# Mutating a nanobody against the UPF0225 protein FEA53_07075

The target was the UPF0225 protein FEA53_07075 from Pseudomonadota, or possibly one domain of it. The site combined loops near its N-terminus with parts of its helices and a hydrophobic patch on its strands.

Target sequence: MLEKITACPCQTGKRYAECCQPFHLKQTFASTAEQLMRSRYSAYTLVNIPYIVETTVPSQQKLLDQTAMKEWAENTKWVGLSVLNHLPSLSRIHSQVEFKAFFDTDEGIQGHHETSLFVQIDERWFFVDPTVPLPHQKQPCVCGSGKKFKHCCGNYL

Starting nanobody: EVQLVESGGGVVQPGGSLRLSCAASGFSFRFYQMYWYRQAAGIERELIAAISIDGSTNYVDSVKGRFTISRDNSENTMYLQMNSLRAEDTGLYYCARLVIEKGRGRPGEVYASWGQGTLVTVSS

Predicted complex (target, then binder):
């Protein structure tokens, strides 16, 4: 029998209310890129698309296909998450998180392996989405730093 | 069919030890984070320990340093070693696997798939 529980889907072993819920309710912001990544994973499992959009680099937000994101989130049978590496200080404002997310399919358990780039804008962490159109190498960076893309976020993609 | 079978409960004096087991079947155990919950009479089940797929662990404060969660993926079994037991540890102990239920037009909600529980009684 299934019973509703309070565990956080992000695989920290904590209660949702003590883990990702404050971020999803905009009561506070993730303080590290790993914390942000886990909160976005939780949001995907709960089909909280607004949170995923709001935590993507602002200049990319209107480029996101929210209908496709919602459909993918609704149809994915999430199983587990393993964080393999966290590089908290790639630069003053950049961090990377390497992880595997597992999901159940008709062909068995499948893994999604990703090294995700995060950037800090006004002391908040945001996901840099490589799947939407990116600036040319010499154009201004997506993060609004004023640096060329190739010398900023683009250096780590 | 997903099955979780807890065992190892019993009656023990304060300060004693017990080791609980959770035998899992019907799913690919090694890919799931697993949990121990307990339920004292008249209250809701409470999360007490979790173990991730990479073996990382987390505990609530009331059991830290006394309880140890572990897993053996080759035997599809999770364990809870309970030391320095106290009267307030009395209750039904459940192992759990998370299930996320989604529906068209509904936000996802987190549920547990539970075992039957094993009773731990700590009494003098």

Numbering is sequential along each chain. At the outset, the binder's CDR1 and CDR2 covered target strand residues V79, F102 and I109 and the loop around G13, while CDR3 reached target P9, T45, L46 and E74. Each round added mutations to the running best, the most favorable design up to that point. All structures and binding effects were computed, not measured, and may be mistaken.

## Round 1: S56→T and V110→I

Within the binder, S56→T and V110→I increased predicted affinity for the target. Position 56 in CDR2 made no lasting contact in either form. In CDR3, V110 had touched target I5 and P9, with a backbone hydrogen bond to I5. Isoleucine instead lay against target T6, P9, Y16 and L46, and binder I100 gained contact with P9 and L46. The extra carbon may have filled this largely nonpolar patch better, although the mutations were not tested separately. Both were kept.

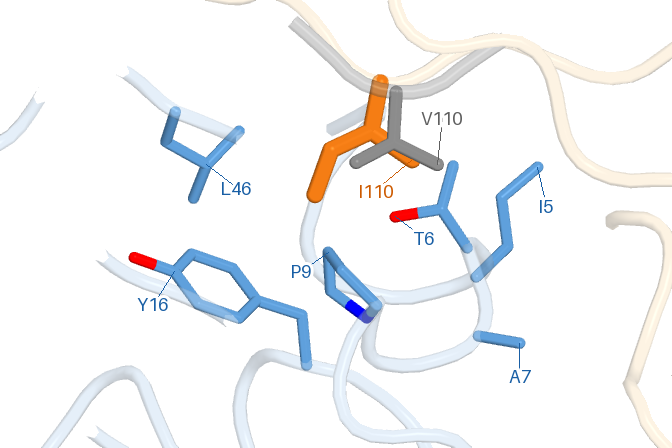
V110→I near target I5, P9, Y16 and L46, with the old side chain gray, the new one orange and target residues blue. Only one of the repeated predictions is pictured each time, with dashes for its possible hydrogen bonds; a bond that most other predictions lack is treated as absent in the text.

## Round 2: I53→L and R104→K

Predicted binding after I53→L and R104→K was better than that of the running best. In CDR2, I53 had touched target L81, S82 and F102, whereas leucine rested on F102 alone. In CDR3, R104 had grazed target E74 and N75, and lysine grazed only E74. These contacts did not explain the gain. Both mutations were carried forward.

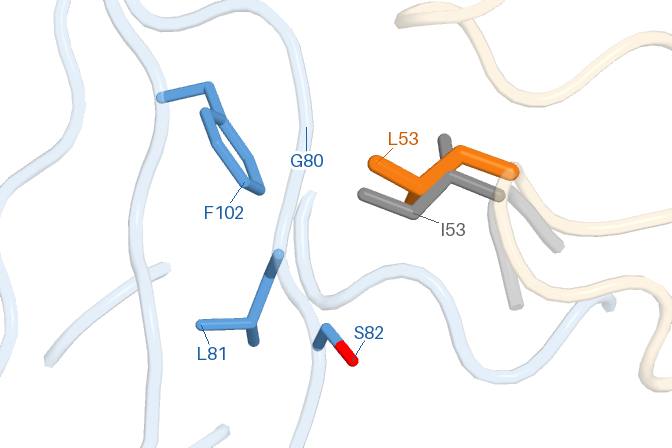
I53→L beside target G80, L81, S82 and F102.

## Round 3: Q33→R and I110→Y

The computed effect of Q33→R and I110→Y on binding was strongly detrimental. Binder Q33 in CDR1 had leaned on target Q11, and I110 had occupied the patch around target P9, but the variant could not be placed reliably. Either larger side chain may have crowded a close fit. Neither was kept.

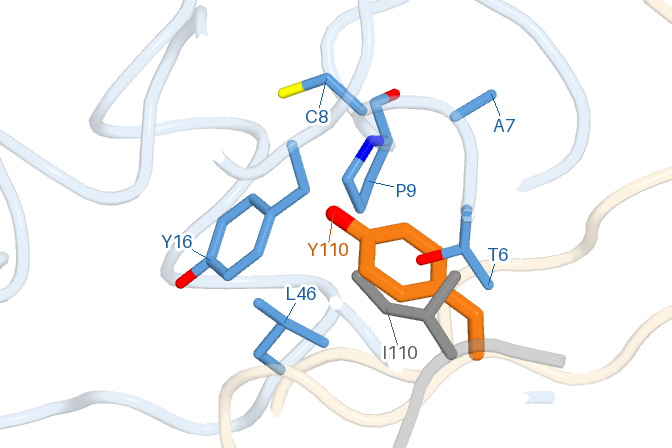
I110→Y, laid onto the earlier design's pose, near target T6, P9, Y16 and L46.

## Round 4: F31→L and Y32→V

The F31→L and Y32→V mutations sharply decreased predicted affinity. In CDR1, F31 had lain against target F102 and I109, and Y32 against target V79. No convincing binding arrangement emerged without them. The replacements were hydrophobic but smaller, suggesting that this strand surface needed the breadth of at least one ring. The pair was dropped.

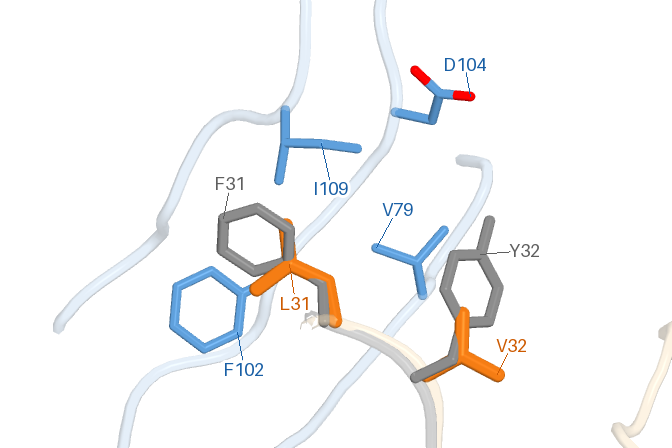
F31→L and Y32→V near target V79, F102, D104 and I109.

## Round 5: F31→A and D54→E

Modelled binding after F31→A and D54→E was far worse than that of the running best. Alanine retained contact with target I109 but lost F102. In CDR2, D54 had hydrogen-bonded to target S82, while the longer glutamate touched target F102 and formed a salt bridge with target K100. The binder shifted, and its Y35 and A50 lost contact with target A7 and G13, respectively. New charge pairing apparently could not offset the disturbed fit, and neither mutation was retained.

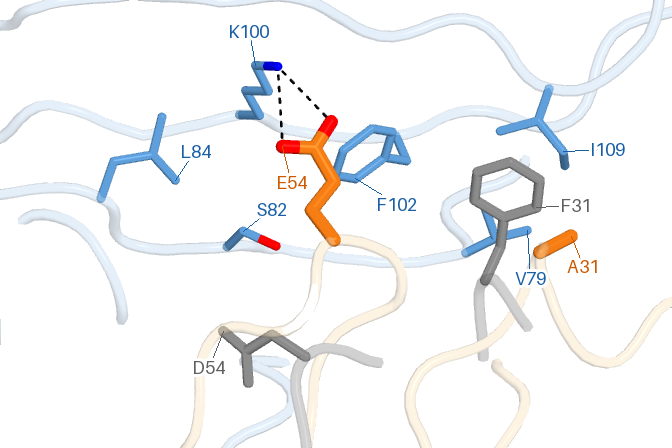
F31→A and D54→E near target S82, K100, F102 and I109.

## Round 6: F31→V and Y32→L

The predicted effect of F31→V and Y32→L was highly unfavorable. The rings that had covered target V79, F102 and I109 were again removed, and the binder's placement became uncertain. Reversing the order of leucine and valine thus rescued nothing, though it remained unclear which ring mattered more. The running best stood.

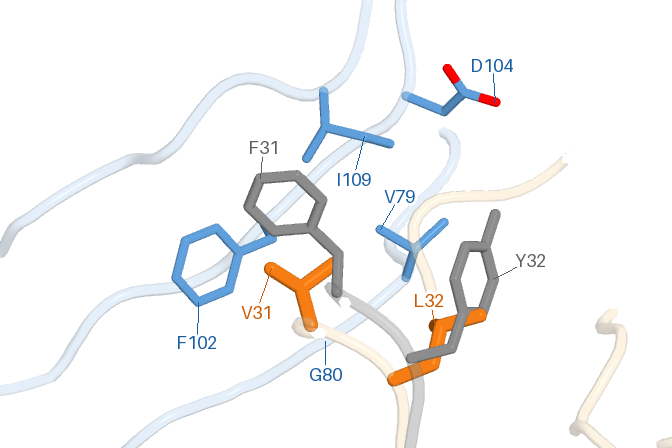
F31→V and Y32→L near target V79, G80, F102 and I109.

## Round 7: N58→D and I110→L

Together, N58→D and I110→L greatly lowered the binder's expected affinity. In CDR2, N58 had hydrogen-bonded to the backbone of target G13. Aspartate touched target K14 instead, perhaps because it lacks the amide's hydrogen-bond donor. Leucine at 110 kept target P9, Y16 and L46 and made a backbone hydrogen bond with I5, but lost T6, while binder I100 withdrew from P9 and L46. Either disturbance could have been costly, and both mutations were discarded.

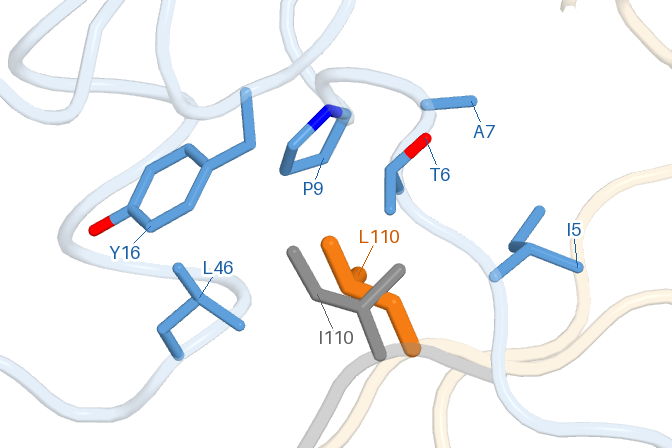
I110→L beside target I5, T6, P9, Y16 and L46.

## Round 8: K102→R and I110→L

After K102→R and I110→L, computed binding was worse than that of the running best. In CDR3, K102 had touched target V47 and E74 and hydrogen-bonded to the backbone of A73 and T76. Arginine bonded to the backbone of E74 and T76 and exchanged V47 for N75, so its broad tip may have fitted less well than lysine's compact one. Leucine at 110 also lost target T6 and Y16, leaving the cause unresolved. Neither mutation advanced.

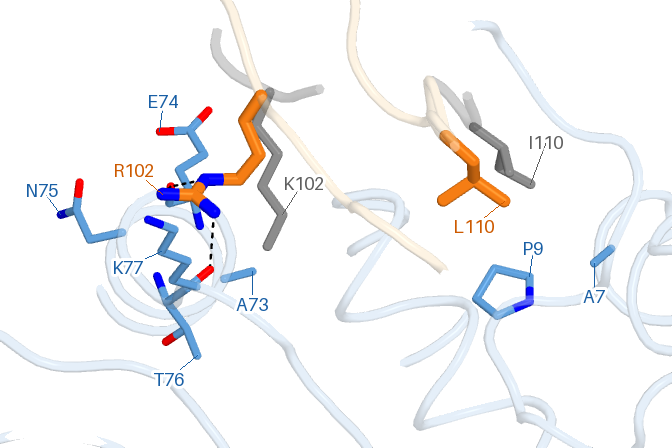
K102→R and I110→L with target P9, A73, E74, N75 and T76.

## Round 9: E101→R and G103→S

The modelled effect of E101→R and G103→S on binding was favorable. Both lay in CDR3, where position 101 had no persistent target contact and position 103 only brushed target E74, before and after. Direct contacts offered no explanation, although altered charge or loop flexibility might have contributed. Both joined the running best.

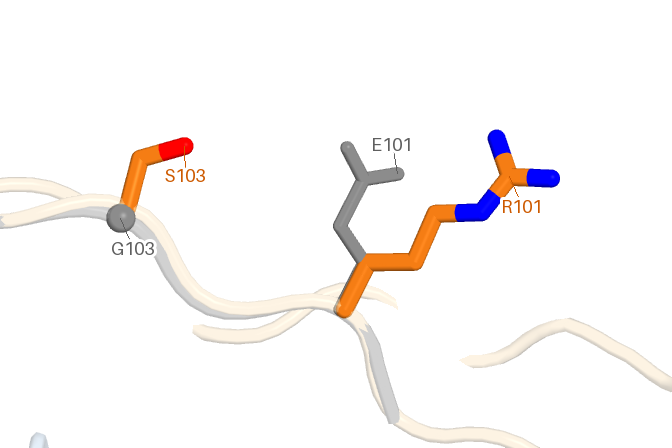
E101→R and G103→S, with no target residue close enough to be drawn.

## Round 10: K104→R and I110→H

Within the binder, K104→R and I110→H decreased predicted affinity. Arginine at 104 merely skimmed target E74 and N75, much as lysine had skimmed E74. Histidine at 110 kept target Y16 and L46 but lost T6 and P9, and binder I100 lost L46. A flat, polar ring probably suited this patch less well than isoleucine, though its effect was not isolated. The pair was set aside.

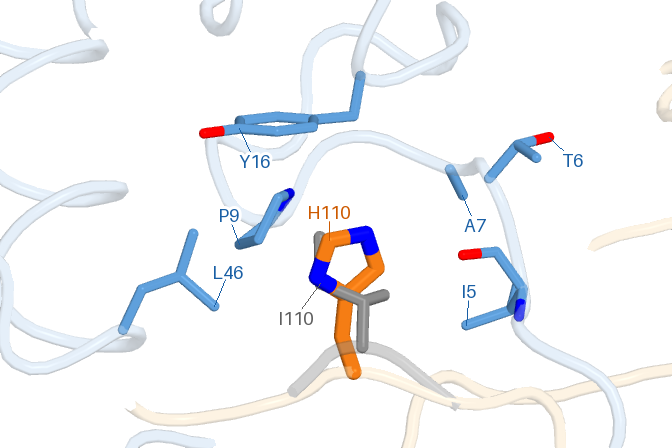
I110→H near target T6, P9, Y16 and L46.

## Round 11: Q33→R and N58→S

Binding after Q33→R and N58→S was predicted to be far worse than that of the running best. The original residues had met target Q11 and G13, respectively, and the variant found no dependable position. Arginine may have been too bulky beside this loop, consistent with round 3, or serine too short to reach the backbone of G13. Neither was adopted.

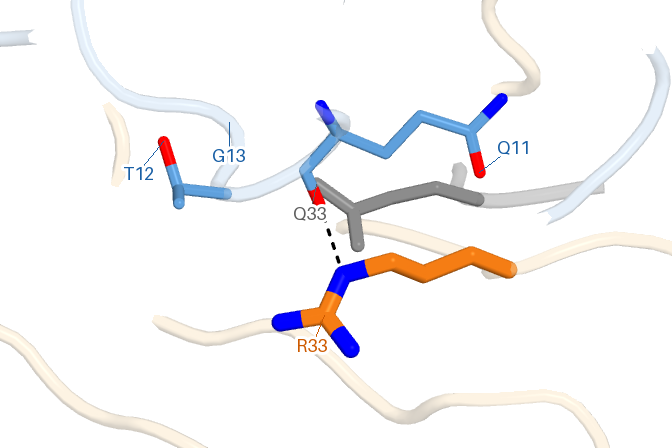
Q33→R beside target Q11, T12 and G13.

## Round 12: R106→V and G108→M

The expected effect of R106→V and G108→M was severely detrimental. In CDR3, R106 had only glanced off target V47 and E74, but G108 had shared a backbone hydrogen bond with target L46. The variant gave no trustworthy complex. Glycine permits close approach and unusual backbone angles, either of which methionine might have prevented. The running best was unchanged.

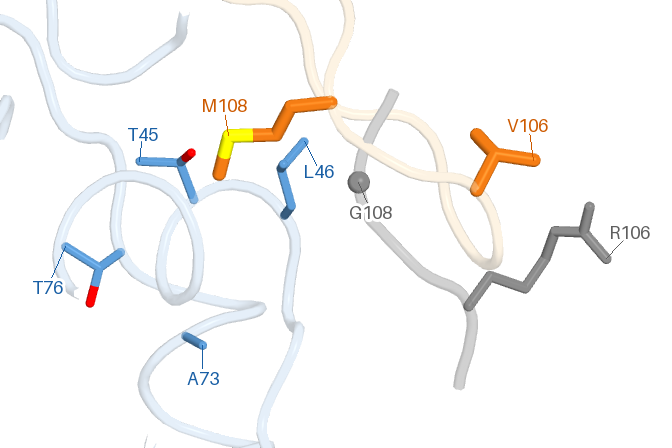
R106→V and G108→M near target T45, L46, A73 and T76.

## Round 13: F31→K and I110→H

The F31→K and I110→H mutations steeply reduced computed affinity. Polar side chains replaced hydrophobic ones at two sites, one facing target F102 and I109 and the other target P9, Y16 and L46, and no reliable arrangement resulted. Histidine had accompanied a smaller loss in round 10, hinting that a charge at position 31 added to the damage. Both were rejected.

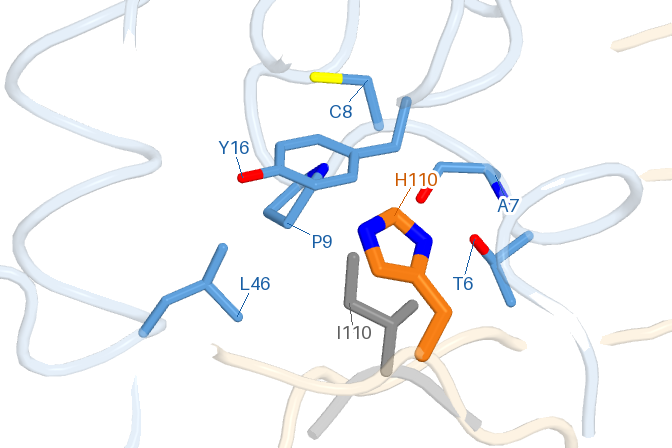
I110→H, laid onto the earlier design's pose, near target T6, P9, Y16 and L46.

## Round 14: S28→G and L53→F

With S28→G and L53→F, predicted binding fell far below that of the running best. In CDR1, glycine lost the contact S28 had made with target I109. Binder L53 by then touched target L81 and F102, and phenylalanine added G80 and S82. However, binder framework residues Y37 and E44 both lost their hold on target I5. The larger ring or a looser CDR1 may have unsettled the wider interface. Neither mutation was kept.

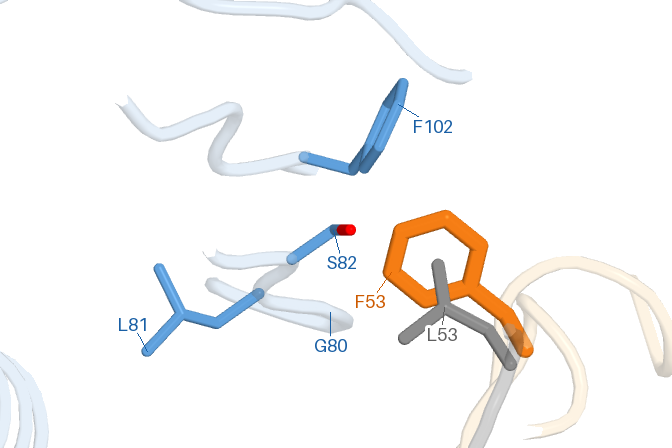
L53→F beside target G80, L81, S82 and F102.

## Round 15: K104→R and I110→V

The computed effect of K104→R and I110→V, both returns to starting residues, was strongly detrimental. Position 104 lost its faint contact with target E74. Valine regained the backbone hydrogen bond with target I5 and touched I5, A7 and P9, but left T6, Y16 and L46. The binder shifted, separating its Y37 and E44 from target I5. This supported the inference that isoleucine's extra reach mattered, and both reversions were dropped.

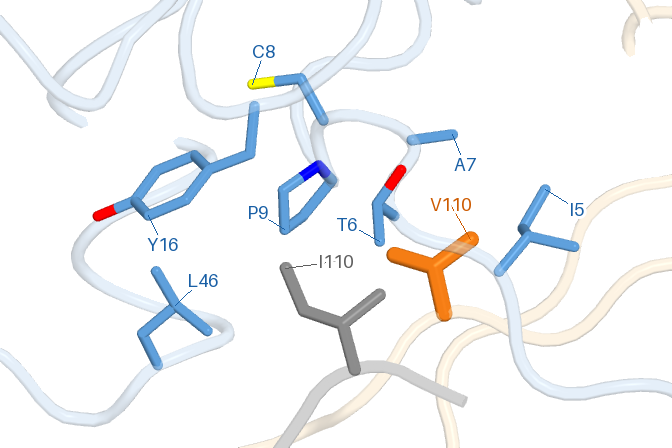
I110→V near target I5, A7, P9, Y16 and L46.

## The final design

The overall best came from round 9 and carried I53→L, S56→T, E101→R, G103→S, R104→K and V110→I. It was predicted to bind far better than the starting nanobody, with a confidently modelled interface.

Final sequence: EVQLVESGGGVVQPGGSLRLSCAASGFSFRFYQMYWYRQAAGIERELIAAISLDGTTNYVDSVKGRFTISRDNSENTMYLQMNSLRAEDTGLYYCARLVIRKSKGRPGEIYASWGQGTLVTVSS

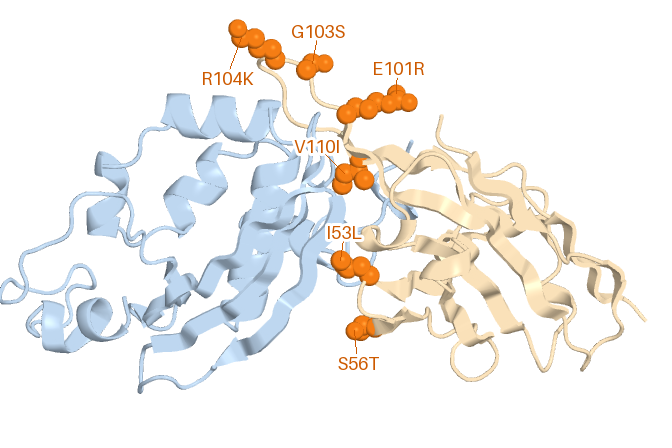
The whole final complex, with the target pale blue, the binder pale orange and side chains that differ from the start as orange spheres.

## What this target wants from a binder

Because mutations came in pairs, preferences at single positions remained inferences. The predictions favored two hydrophobic anchors. On the target's strands, these were the binder's aromatic F31 and Y32, with medium-sized L53 alongside. At target P9, Y16 and L46, the preference was for isoleucine at binder position 110, supported by I100.

Polar and backbone contacts completed the favored fit: binder Q33 beside target Q11, the binder's N58 amide at target G13, its K102 amine at the backbone of target A73 and T76, and its G108 against target L46. Binder T56, R101, S103 and K104 accompanied gains without a clear contact role.

The predictions argued against shrinking the CDR1 rings, placing positive charge at 31 or 33, replacing N58, K102 or G108, and combining a ring at 53 with glycine at 28. At position 110, every alternative tried belonged to a design with weaker predicted binding, even valine and leucine, the side chains most like isoleucine.